Biochemist: The target is a TIGR01244 family phosphatase from Alphaproteobacteria, possibly just one domain of it. The site is mostly helical, with adjoining loops and a little strand.

Target sequence: MLNVRMLDKKFSAAGQLTPEDIAEAARRGFKAIINNRPDGEGGPEQPTSDENRKAAEAAGMDYHYLPMTPQNLDSELLEAFRKAVEEGPGPVLAHCKSGARSAALWALVETAHNRRDIDEVLKQAAKEGYDLSGMRPVFEKFVAAHNA

Starting nanobody: EVQLVESGGGVVQPGGSLRLSCAASGFIFELSSMHWVRQAPGKGPEWVSSISALVDSILYADSVKGRFTISRDNSKNTLYLQMNSLRPEDTALYYCARTRVGYDPYGNPLKYLRYSSQGTLVTVSS

How should I read the comparisons?

Structural biologist: The structures are computed, as is every verdict on whether a swap helps, hurts or preserves binding; nothing is measured. Each variant is compared with the parent, the best design so far. Numbering is sequential along each chain rather than by an antibody scheme.

Biochemist: What does V101H in the binder do?

Structural biologist: It is predicted to be neutral, so the parent stays. Histidine keeps valine's contacts with target Glu76 and Ala80 and adds Leu77, but loses the backbone hydrogen bond to Glu76. Gains and losses may roughly cancel.

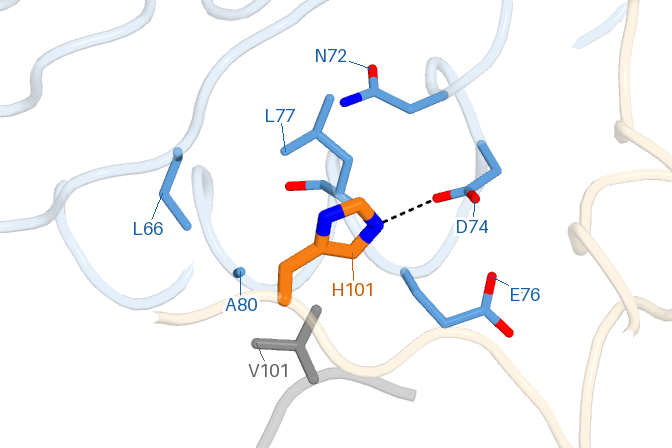
V101H, with the old side chain gray, the new one orange, and target residues including Glu76, Leu77 and Ala80 blue. Each close-up shows one of several predicted models, with close polar atoms joined by dashes; the text counts only contacts that most of the models share.

Biochemist: And K111Y?

Structural biologist: Predicted affinity falls. Lysine only grazes target Asn72, and tyrosine merely brushes Tyr65, Leu66, Pro67 and Leu77. It probably gives up a useful positive charge without finding a snug fit.

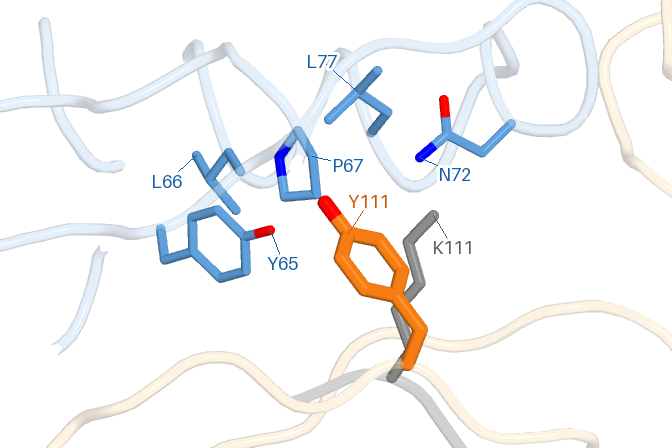
K111Y beside target Tyr65, Leu66, Pro67, Asn72 and Leu77.

Biochemist: What about L31Q?

Structural biologist: That variant is expected to be a much weaker binder. Binder Leu31 hydrogen-bonds through its backbone to target Ser75 and nestles against Lys141, Phe142 and Ala145. The variant cannot be placed reliably, but a polar amide plausibly suits this greasy patch poorly.

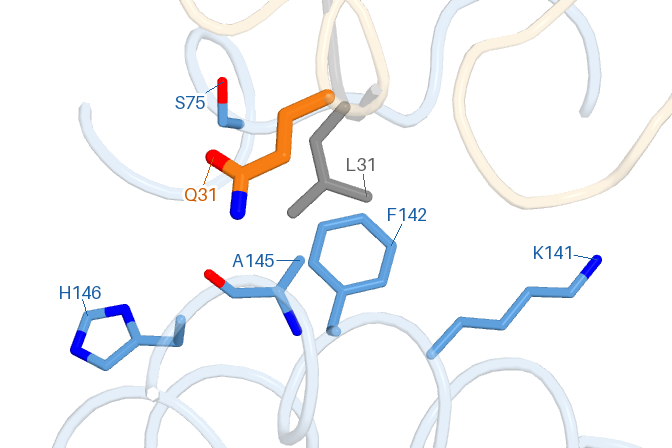
L31Q with target Ser75, Lys141, Phe142 and Ala145.

Biochemist: E30W together with S57F?

Structural biologist: The pair is predicted to be strongly deleterious. In the parent, Glu30 rests on target Ala145 and Ser57 on target Gln71. Two large rings may crowd the interface, but there is no dependable model to show whether either does.

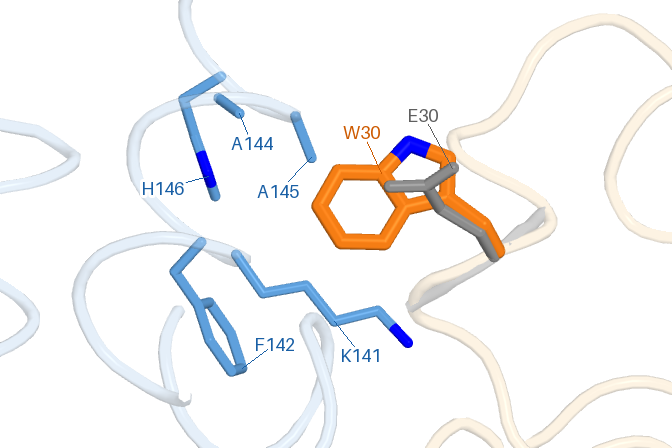
E30W laid onto the parent's pose, near target Lys141, Ala145 and His146.

Biochemist: How about V101L with K111R?

Structural biologist: Predicted affinity rises sharply, and this becomes the parent. Binder Arg111 lies against target Asn72, hydrogen-bonds to its backbone and forms a salt bridge with Asp74. Binder Leu101 keeps the backbone bond to target Glu76 but loses Ala80. Arginine's broad, charged tip can serve several partners, which may explain the gain, though both swaps arrive together.

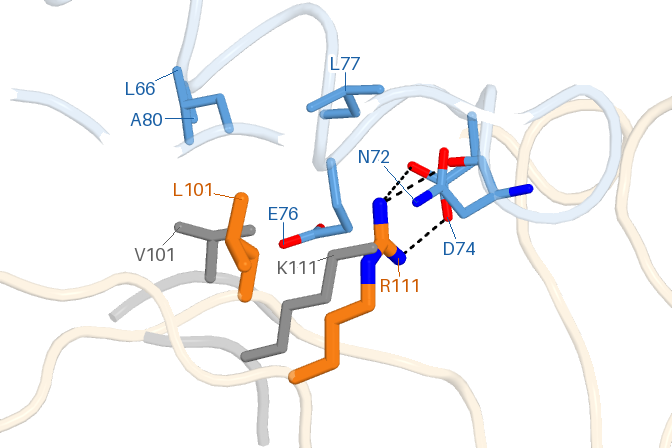
V101L and K111R with target Asn72, Asp74, Glu76 and Ala80.

Biochemist: What happens with R111A?

Structural biologist: It scores far below the parent. Alanine makes no lasting contact, so arginine's links to target Asn72 and Asp74 vanish. The binder shifts, and its Arg100 and Leu101 lose their bonds to target Glu76. This single swap suggests that Arg111 anchors the pose.

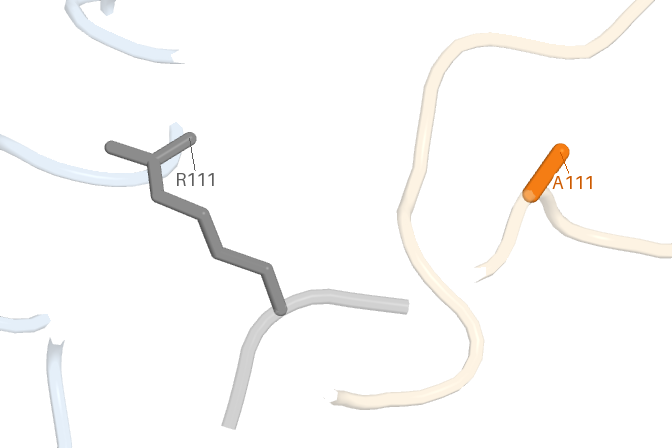
R111A, with the old binder laid onto the new pose and no target residue close enough to draw.

Biochemist: And L101K?

Structural biologist: Predicted affinity falls steeply. Leucine sits against target Glu76, whereas the lysine variant has no trustworthy placement. A nearby acid apparently does not guarantee a home for a positive charge.

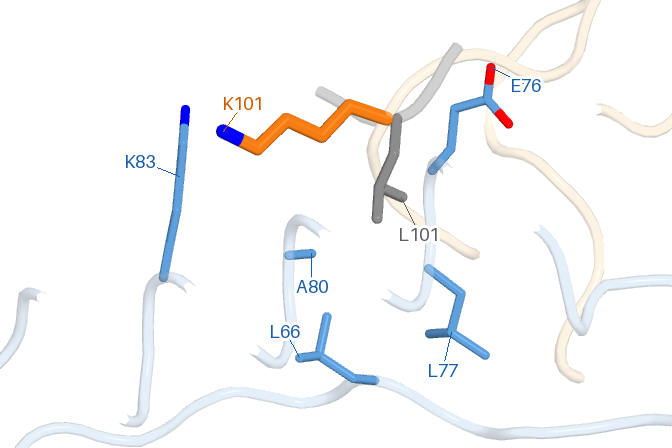
L101K near target Glu76, Leu77, Ala80 and Lys83.

Biochemist: What of R98K plus T99R?

Structural biologist: They are predicted to be very deleterious. Binder Lys98 retains the salt bridge to target Glu76. Binder Arg99, replacing a threonine that skims Glu76, bonds to target Asp74 and the Asn72 backbone. However, binder Arg111 loses its own Asn72 bond, and Arg100 and Leu101 lose theirs to Glu76. The new arginine may compete for partners already in use.

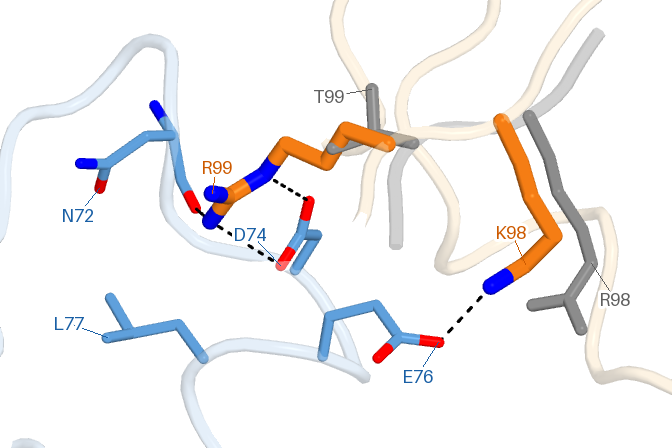
R98K and T99R with target Asn72, Asp74 and Glu76.

Biochemist: Y106W with G107Y?

Structural biologist: This is expected to be a far weaker binder. Both original residues lightly touch target Arg53, and the variant's pose is uncertain. Added bulk or the loss of glycine's flexibility could disturb the loop.

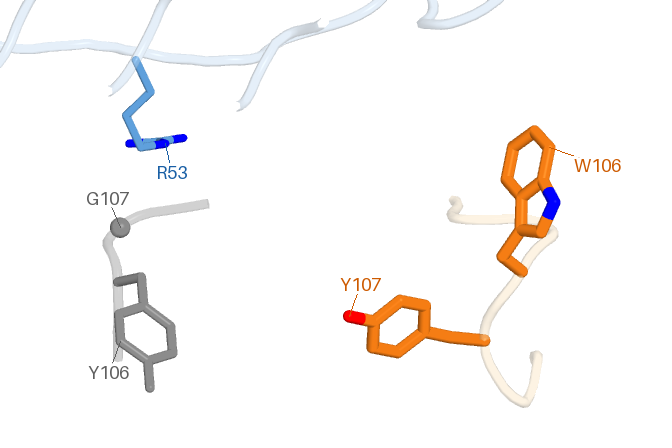
Y106W and G107Y laid onto the parent's pose, beside target Arg53.

Biochemist: What does R114D do?

Structural biologist: It is predicted to be beneficial and is carried forward. Neither side chain holds a contact with the target, and binder Arg98 loses its salt bridge to target Glu76, so the contacts do not explain the gain.

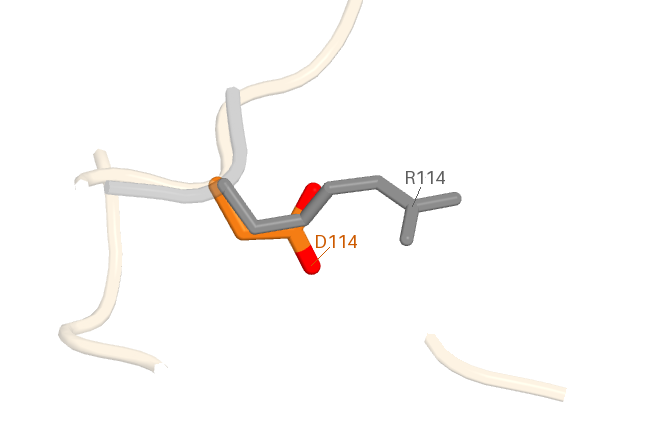
R114D, with no target residue near enough to draw.

Biochemist: And E30Q with R111E?

Structural biologist: The variant scores well below the parent, a large drop. Binder Gln30 still touches target Ala145. Binder Glu111 hydrogen-bonds to target Asn72, but the Asp74 salt bridge is gone. Placing one acid near another is the likelier problem, although the swaps are not separated.

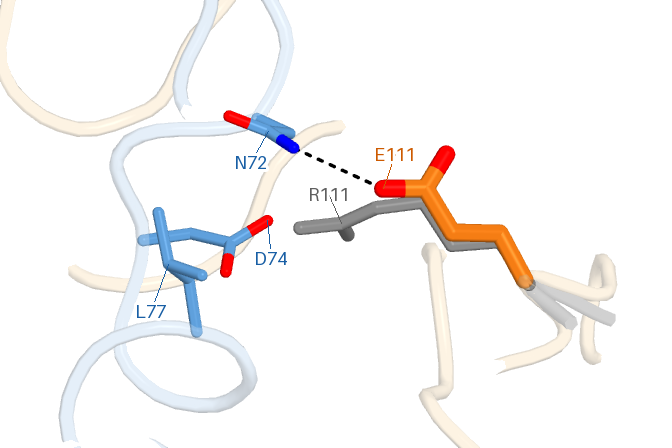
R111E with target Asn72, Asp74 and Leu77.

Biochemist: How does L101K fare on the parent carrying Asp114?

Structural biologist: Again it is expected to be a much weaker binder. No reliable arrangement replaces leucine's contact and backbone bond with target Glu76, which suggests the difficulty lies with lysine at this position in either background.

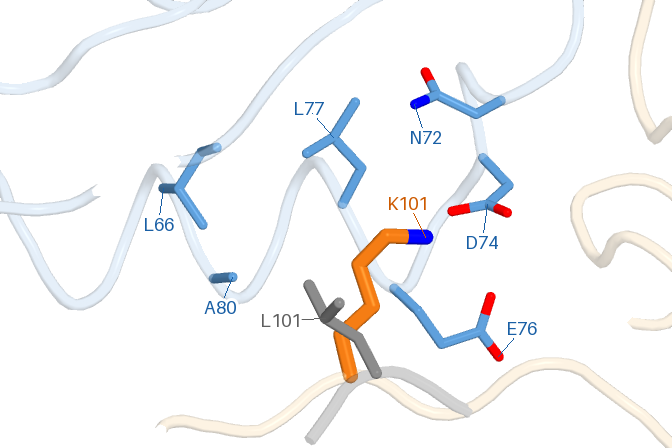
L101K among target Leu66, Glu76, Leu77 and Ala80.

Biochemist: What about E30A with V55E?

Structural biologist: Predicted affinity rises, making this the parent. Binder Ala30 only brushes target Lys141 and Ala145. Glu55 gives up valine's contacts with target Pro70 and Gln71 and just reaches Lys141, while binder Leu54 loses target Phe142. Attraction between the glutamate and that lysine might help, but these lighter contacts offer no clear explanation.

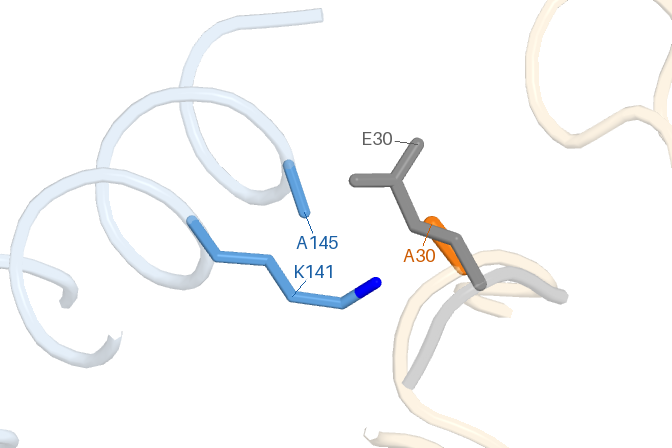
E30A beside target Lys141 and Ala145.

Biochemist: L101Y with P109I?

Structural biologist: Together they are predicted to be strongly deleterious. Binder Tyr101 touches target Leu66, Glu76 and Leu77 but lacks the backbone bond to Glu76. Isoleucine trades proline's seat on target Tyr65 and Pro67 for Leu66. Binder Gly107 and Arg111 also lose hydrogen bonds, so the larger residues may displace the loop.

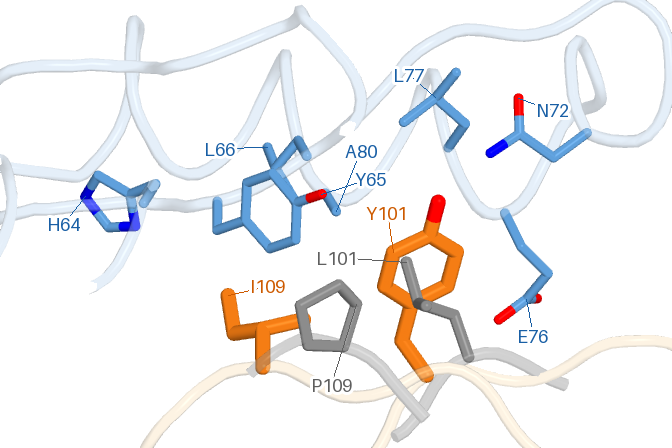
L101Y and P109I with target Tyr65, Leu66, Glu76 and Leu77.

Biochemist: And T99N with R111M?

Structural biologist: Predicted affinity falls a long way. Binder Asn99 gains a hydrogen bond to target Asp74, but Met111 scarcely reaches Asn72 or Asp74. New bonds from binder Ser33 and Ser57 to target Gln71 appear too, yet these neutral groups seem unable to replace arginine's charged grip.

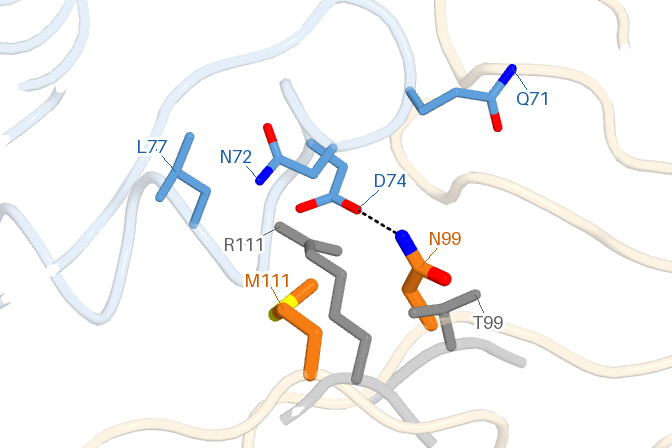
T99N and R111M near target Gln71, Asn72 and Asp74.

Biochemist: What does L31I do?

Structural biologist: It scores about level with the parent, which keeps leucine. Isoleucine preserves the backbone bonds to target Ser75 and the fit against Lys141, Phe142 and Ala145. Set beside glutamine, it suggests that hydrophobic character matters more here than exact branching.

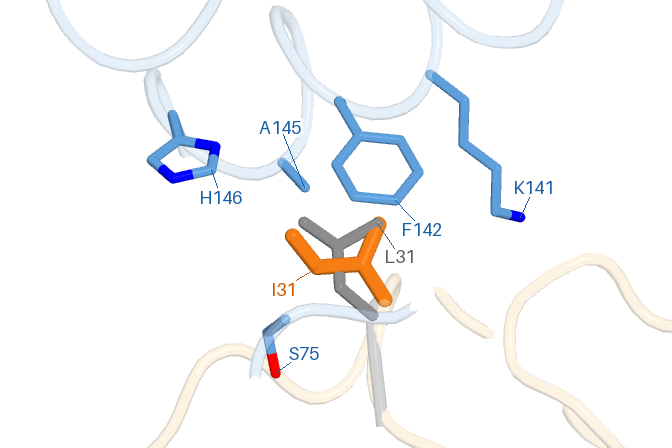
L31I with target Ser75, Lys141, Phe142 and Ala145.

Biochemist: How about R100N with P109M?

Structural biologist: That is expected to be a far weaker binder. Asparagine loses arginine's salt bridge to target Glu76 and hardly meets it. Methionine keeps target Pro67 but exchanges Tyr65 for Leu66. Backbone bonds from binder Leu101 and Gly107 also disappear. Lost charge and lost proline rigidity could both contribute.

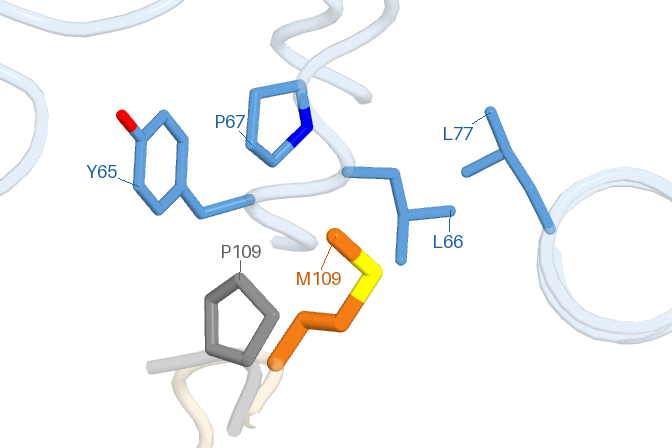
P109M beside target Tyr65, Leu66, Pro67 and Leu77.

Biochemist: Which design comes out best overall?

Structural biologist: The one carrying E30A, V55E, V101L, K111R and R114D. It is expected to be a much stronger binder than the start, and its interface is modelled with confidence.

Final sequence: EVQLVESGGGVVQPGGSLRLSCAASGFIFALSSMHWVRQAPGKGPEWVSSISALEDSILYADSVKGRFTISRDNSKNTLYLQMNSLRPEDTALYYCARTRLGYDPYGNPLRYLDYSSQGTLVTVSS

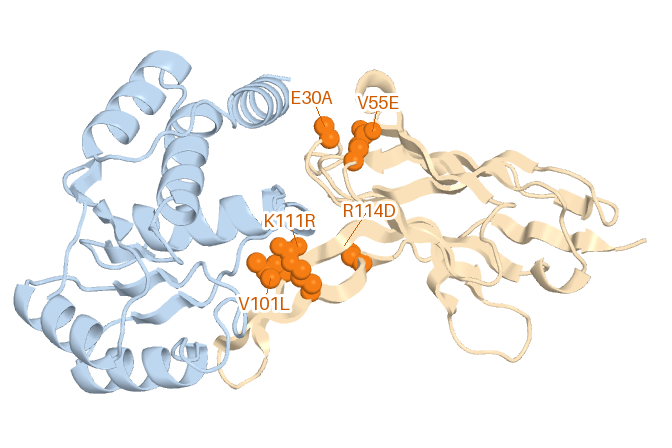
The final complex, with the target pale blue, the binder pale orange and side chains that differ from the start as orange spheres.

Biochemist: So what does this target want from a binder?

Structural biologist: The predictions favor arginines facing its acids: binder Arg111 for target Asp74 and the Asn72 backbone and, on less direct evidence, binder Arg100 for target Glu76. They favor leucine or isoleucine at binder position 31, against target Phe142 and Ala145, with the backbone bonded to Ser75. Binder Ile28, Ala53 and Leu54 add nonpolar contacts, though none is varied.

At binder position 101, they favor a moderately sized, uncharged residue such as leucine. Binder Gly107, bonded to target Arg53, and Pro109, against target Tyr65 and Pro67, look worth keeping, although each changes only in paired swaps. The predictions argue against glutamine at 31, lysine at 101 and replacing Arg111, and against extra bulk or new contacts that come at the expense of the bonds to target Asn72, Asp74 and Glu76.